Recognition of an EthD domain by a helical minibinder

A phenylalanine on a strand stood out in the binding site of this bacterial EthD domain-containing protein, touched by three side chains of the starting minibinder. Around it lay largely nonpolar helical surfaces and a loop bearing an aspartate. All structures and binding outcomes described here came from computation, not measurement.

Target sequence: MKAAKLIVMYPTPTDVTVFERRYEHEHVPMAVAKLAGKIRFDTNLITSAPGKTQAPYHRIAEVYFPSMKDLEDCLSSPGGQETAAHAVEISSGGDPLFLIAEVETFVF

Starting binder, the initial lead: YRFLFFNVAVLKHMGERALRTMNKEPDMEKGYRRYKQVLEDMEAVLDLLRSYIKEFEATGGEKVEKAKRELKELEALYRRFLKRFRKRYPQFS

In silico complex, binder last:
Amino acid sequence: MKAAKLIVMYPTPTDVTVFERRYEHEHVPMAVAKLAGKIRFDTNLITSAPGKTQAPYHRIAEVYFPSMKDLEDCLSSPGGQETAAHAVEISSGGDPLFLIAEVETFVF
Amino acid sequence: YRFLFFNVAVLKHMGERALRTMNKEPDMEKGYRRYKQVLEDMEAVLDLLRSYIKEFEATGGEKVEKAKRELKELEALYRRFLKRFRKRYPQFS
């Protein structure tokens, strides 16, 4: 059974300082508490986009689950729904992009 | 159909936020492309809801009843969104 992940990509916000405060103080604690079944949560800060003058996304979250079913269960839960709604609410630069992926991991 | 209800939830939030912000977007080309995409995504999920209900209505159950409720809600939001979109971007009505 392959692991799965939810990817949330936030377009560059209208005010980075305001977004970062809400992300750190409101969103991350909510995601930690309410995304049931996750096994890893990365909150990537995008610092550059090679070949471009400006990165189109400011933050990219990656939330890992042991299986696609565990991811589905999380997203159908009240906590998953609330967390997704909050992501939309804070994303001042435009709607976040939600992506669902199968994960293959290579360890070296 | 695995993530149908998550897609519905996300589009409801995006549509409700867009109703609050569409008239405030000063860049007409950017706004048109952004909100046209939301409109098309709502249409696609509405079609998925209708297909789901048609396929599973005889079976019944809680998920089918939830899909019927969500269809009514998303249709109402879609109609409000479409009206606002056409008013804001009349060259495309």

(1) The first mutant changed binder phenylalanine 5 to tyrosine and phenylalanine 6 to alanine, both in the first helix. Phe5 had grazed target Gln81, while Phe6 had rested against Leu75, Ala84 and the strand residue Phe98. The mutant was inferior by the score and could not be placed reliably. Loss of the Phe6 ring was the likelier cause, although the mutations were not separated.

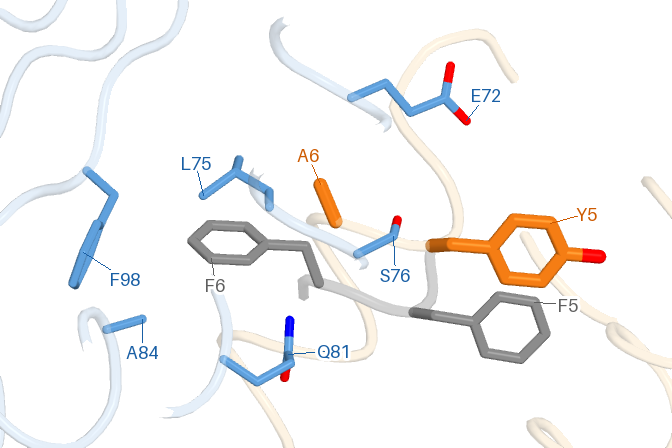
Phenylalanine 5 to tyrosine and phenylalanine 6 to alanine, with old side chains gray, new ones orange, and target residues, including Leu75, Gln81 and Phe98, blue. Throughout, dashed lines are the polar contacts of just the one model drawn; the description keeps to bonds found in a majority of the models.

(2) In the binder's opening loop, phenylalanine 3 was changed to histidine. It had contacted target Met68, Leu71, Glu72, Leu75 and Ile100. The score was essentially unchanged, and the current lead stayed. Histidine kept only Glu72 and Ile100, suggesting that the other contacts added little.

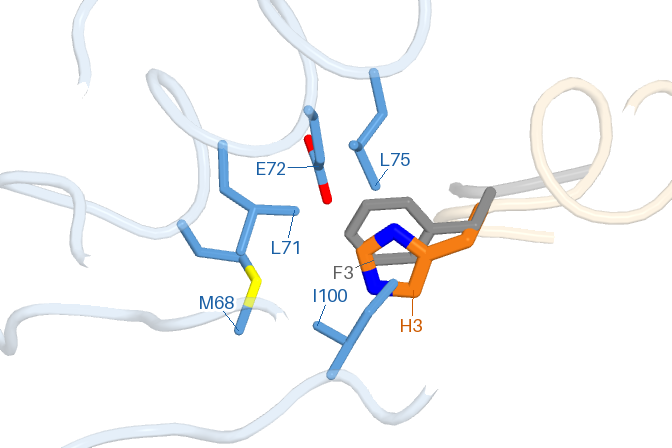
Phenylalanine 3 to histidine, beside target Met68, Glu72, Leu75 and Ile100.

(3) Valine 10, which lay against target Phe98 from the first helix, was mutated to tyrosine. This was predicted to destabilize the complex. No dependable binding pose emerged, perhaps because the ring was too large for the space valine had filled.

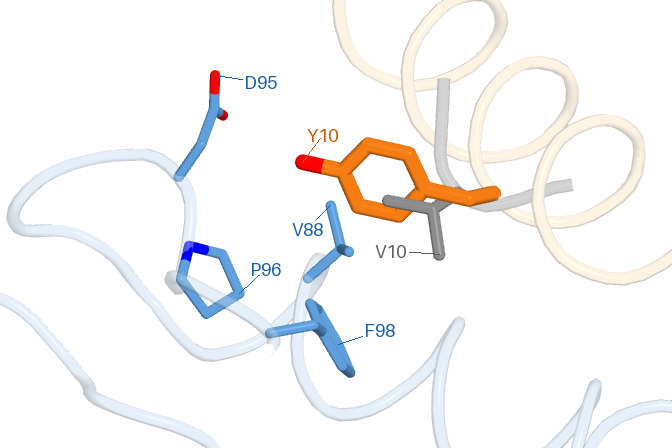
Valine 10 to tyrosine, near target Val88, Pro96 and Phe98.

(4) Phenylalanine 6 to methionine replaced the ring that met target Leu75, Ala84 and Phe98. The mutant proved inferior by the score, and its placement was uncertain. A flexible chain, though nonpolar, probably covered this patch less well than a flat ring.

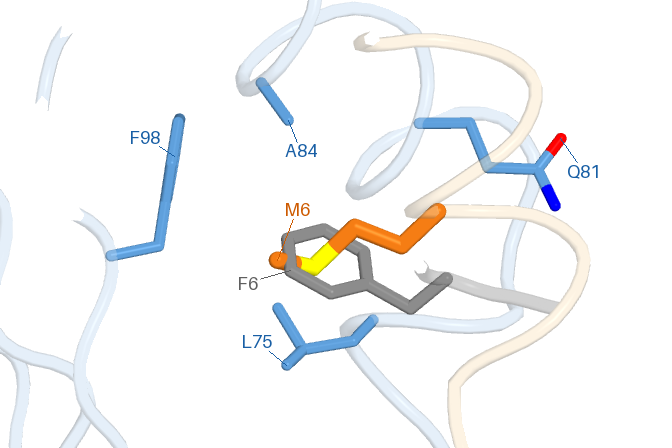
Phenylalanine 6 to methionine, facing target Leu75, Ala84 and Phe98.

(5) Phenylalanine 6 to arginine was combined with methionine 14 to arginine. Both original residues had touched target Phe98, and Met14 had also reached Val88 and Asp95. The pair was predicted to destabilize the complex, and no trustworthy pose resulted. Burying charge against nonpolar surface was a plausible cost at either position.

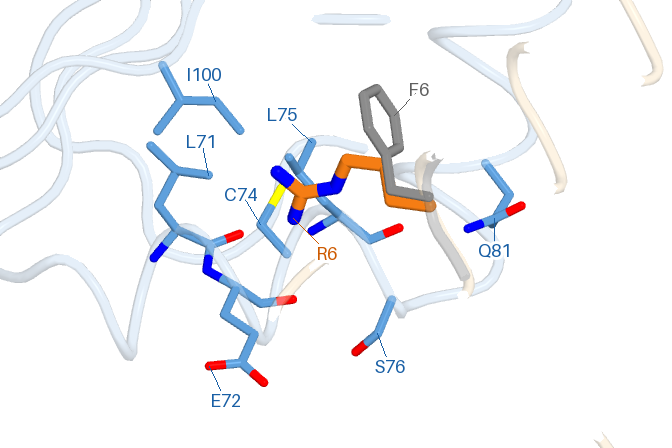
Phenylalanine 6 to arginine, overlaid on the lead's pose near target Glu72, Leu75 and Gln81.

(6) In the second helix, arginine 34 was changed to glutamate. It had touched target Gly94 and formed a salt bridge with Asp95. By the score, the mutant was inferior. Its contacts could not be assigned with confidence, but repulsion from Asp95 was a reasonable explanation.

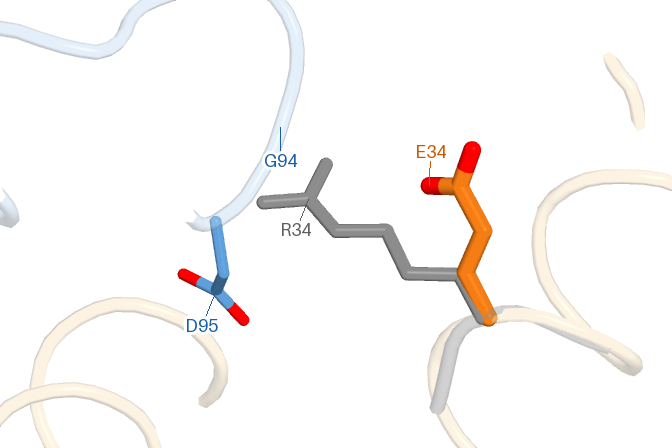
Arginine 34 to glutamate, superimposed on the lead's pose beside target Gly94 and Asp95.

(7) Arginine 17, a first-helix residue that leaned on target Val88, was mutated to lysine. The mutation was predicted to stabilize the complex greatly, and this mutant became the current lead. Lys17 retained the Val88 contact, hydrogen-bonded to the backbone of target Val88 and Ser91, and formed a salt bridge with Asp95. Its compact ammonium group apparently fitted among these oxygens better than arginine's broad guanidinium.

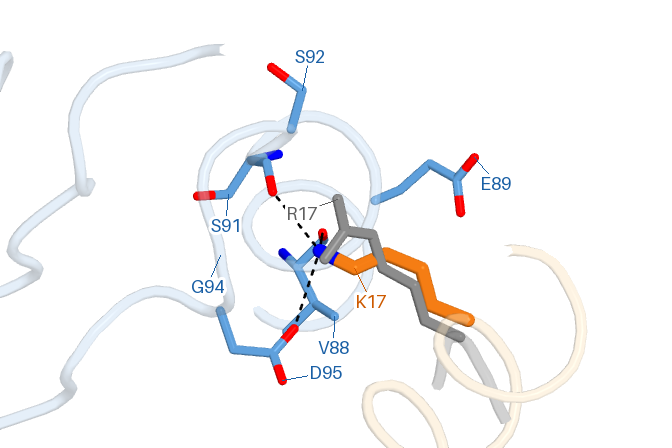
Arginine 17 to lysine, among target Val88, Ser91, Gly94 and Asp95.

(8) Phenylalanine 6 to tryptophan accompanied arginine 34 to glutamine. In the current lead, Phe6 covered target Leu75, Ala84 and Phe98, while Arg34 touched only Gly94. Predicted stability hardly moved, and neither mutation was kept. Trp6 met the same three partners and Gln34 brushed Gly94, suggesting that the nonpolar patch could accept another aromatic ring.

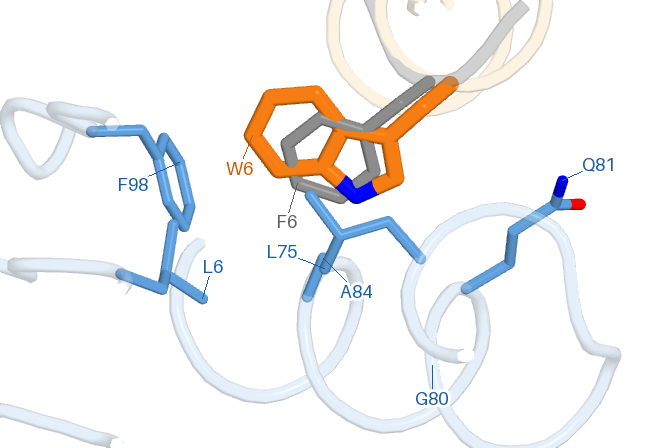
Phenylalanine 6 to tryptophan, with target Leu75, Ala84 and Phe98.

(9) Histidine 13, set against target Ala85 and Val88 from the first helix, was changed to alanine. This mutant was superior by the score and took over as the current lead. Alanine preserved both contacts, so a methyl group seemed sufficient, perhaps sparing the cost of burying a polar ring.

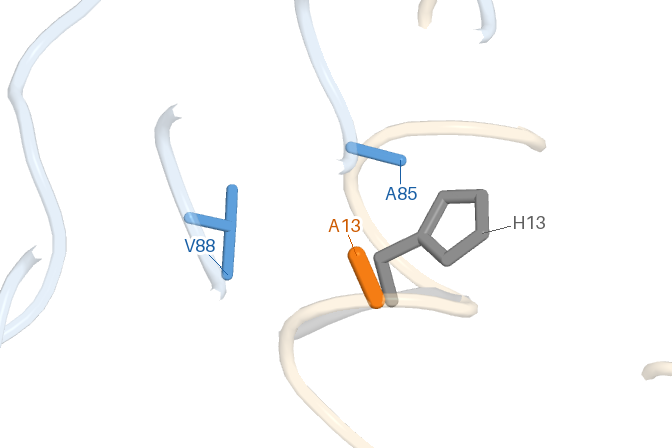
Histidine 13 to alanine, opposite target Ala85 and Val88.

(10) Arginine 34 was next mutated to tyrosine. In the current lead it touched target Gly94 and again paired with Asp95. A less stable complex was predicted. Tyrosine lay against Asp95 and hydrogen-bonded to it; the ring may have suited this loop poorly, though the contacts alone did not settle the cause.

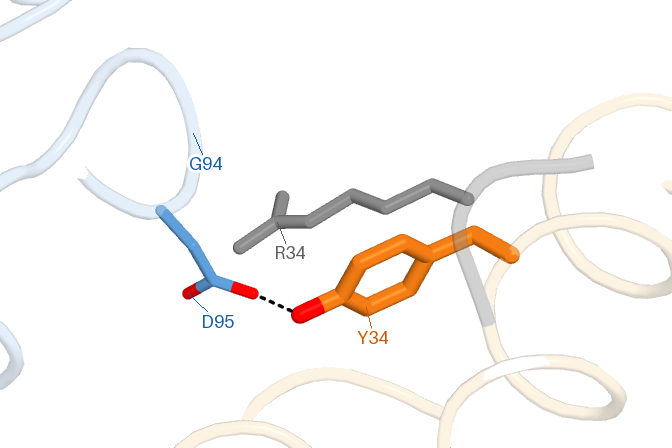
Arginine 34 to tyrosine, beside target Gly94 and Asp95.

(11) Phenylalanine 3 to tryptophan was paired with arginine 34 to valine. Phe3 had met target Leu71, Glu72, Leu75 and Ile100, and Arg34 had met Gly94 and Asp95. The mutant scored about level with the current lead and was set aside. Trp3 exchanged Leu71 for Met68, while Val34 made no lasting contact. The salt bridge appeared dispensable, unless the two mutations offset each other.

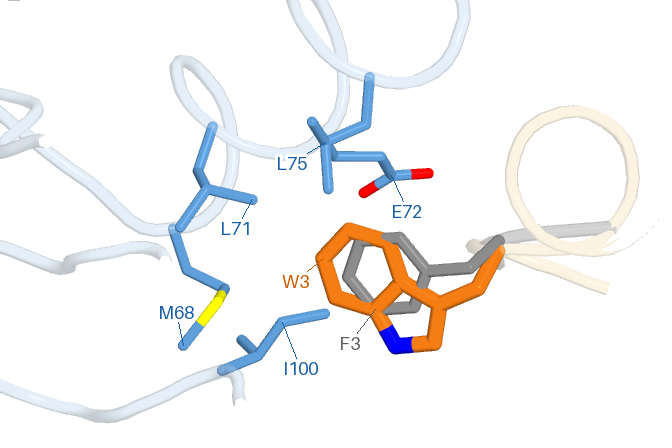
Phenylalanine 3 to tryptophan, near target Met68, Leu71, Leu75 and Ile100.

(12) Arginine 34 to methionine came with phenylalanine 81 to valine, in the binder's third helix. Arg34 had engaged target Gly94 and Asp95, whereas Phe81 had no persistent target partner. Together the mutations were predicted to stabilize the complex, and both were carried forward. Met34 only skimmed Gly94, and Val81 gained no steady contact. The interface therefore did not explain the gain, and neither mutation could be credited alone.

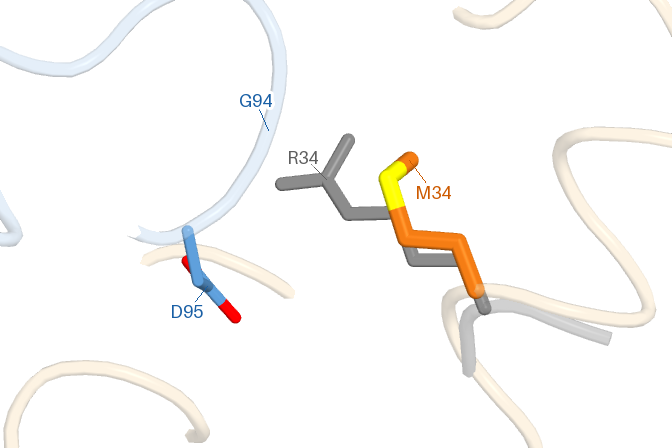
Arginine 34 to methionine, next to target Gly94 and Asp95.

(13) Phenylalanine 5 to glutamine and valine 10 to tryptophan altered residues that had grazed target Gln81 and rested on Phe98, respectively. The result was far inferior by the score. Gln5 reached target Ser76, and Trp10 still touched Phe98. As with tyrosine, excess bulk at position 10 was suspected, although glutamine might have contributed.

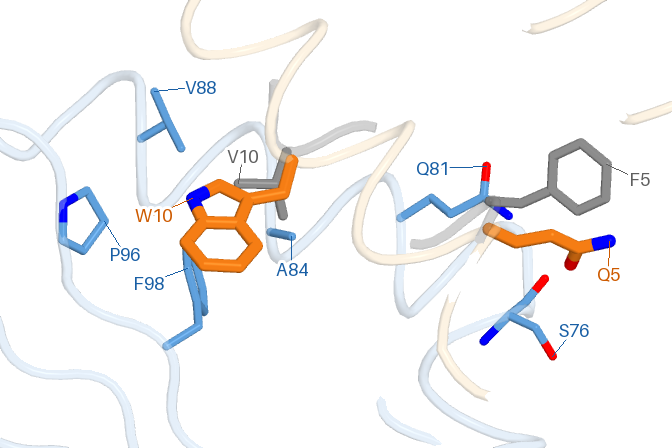
Phenylalanine 5 to glutamine and valine 10 to tryptophan, with target Ser76, Gln81 and Phe98.

(14) Asparagine 23, a first-helix residue without steady target contact, was changed to glutamate. The effect on predicted stability was negligible, and the current lead was retained. Glu23 also found no partner, consistent with a position outside the interface.

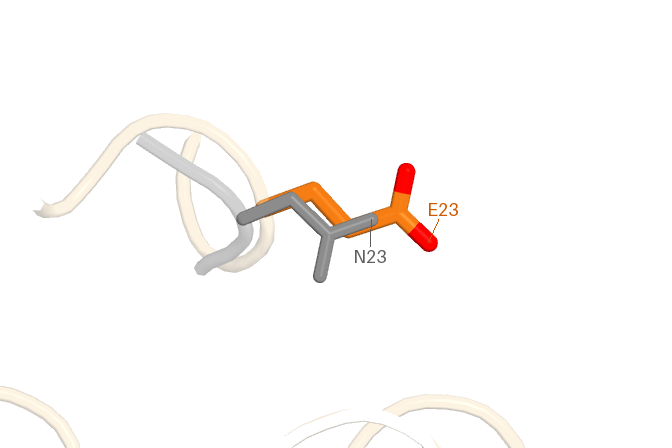
Asparagine 23 to glutamate, with no target residue near enough to show.

(15) Phenylalanine 3, by now touching target Glu72, Leu75 and Ile100, was mutated to tyrosine. Neither clearly superior nor inferior by the score, the mutant was not adopted. Tyrosine kept all three contacts, its hydroxyl seemingly adding little.

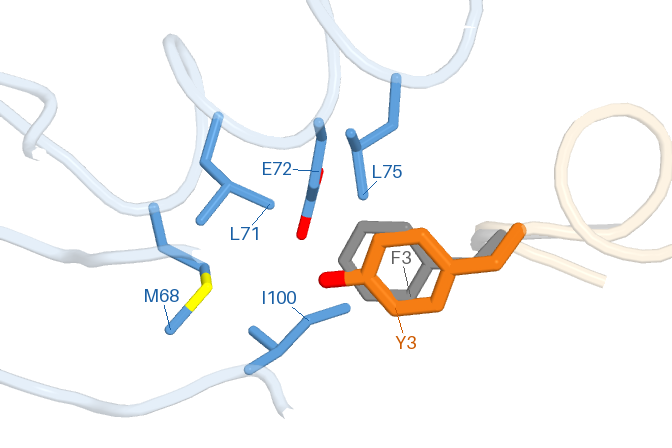
Phenylalanine 3 to tyrosine, alongside target Glu72, Leu75 and Ile100.

(16) Phenylalanine 5 to isoleucine was joined with lysine 17 to glutamate. Phe5 had brushed target Gln81, while Lys17 had paired with Asp95 and bonded to the backbone of Val88, Ser91 and Gly94. The mutations were predicted to destabilize the complex severely. Ile5 stayed marginal and binder Arg2 gained target Met68, but Glu17 kept only its packing against Val88. Charge reversal was the probable cause, since a carboxylate cannot donate those hydrogen bonds and would repel Asp95.

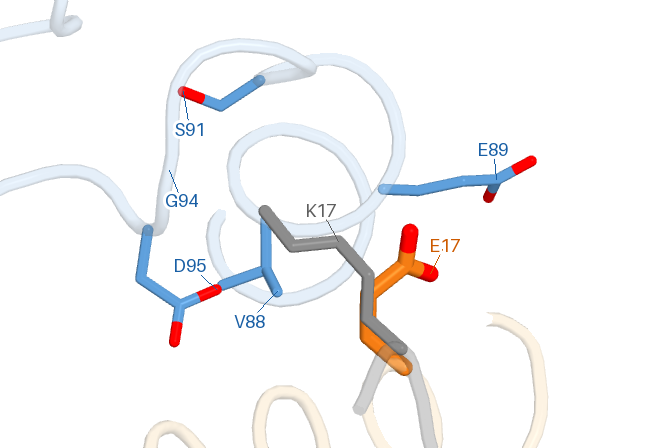
Lysine 17 to glutamate, among target Val88, Ser91, Gly94 and Asp95.

The best design was mutant 12, far superior to the start by the score and with a confidently predicted interface. It carried histidine 13 to alanine, arginine 17 to lysine, arginine 34 to methionine and phenylalanine 81 to valine.

Final sequence: YRFLFFNVAVLKAMGEKALRTMNKEPDMEKGYRMYKQVLEDMEAVLDLLRSYIKEFEATGGEKVEKAKRELKELEALYRRVLKRFRKRYPQFS

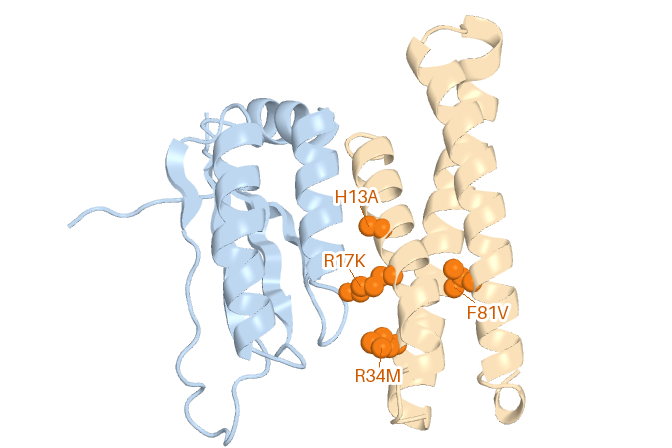
The final complex, with the target pale blue, the binder pale orange, and side chains that differ from the start as orange spheres.

The predictions favored a binder whose first helix carried the interface. They preferred an aromatic ring at position 6 over target Leu75, Ala84 and Phe98, a compact valine at 10 against Phe98, and a small alanine at 13 facing Ala85 and Val88. Binder Met14 extended this nonpolar face, though it was never varied alone. Lysine at 17 gave the largest predicted gain, engaging the target's backbone and Asp95 together. Position 3 tolerated several rings, and position 34 needed no salt bridge. The predictions argued against nonaromatic residues at 6, large rings at 10, glutamate or tyrosine at 34 and, most probably, negative charge at 17.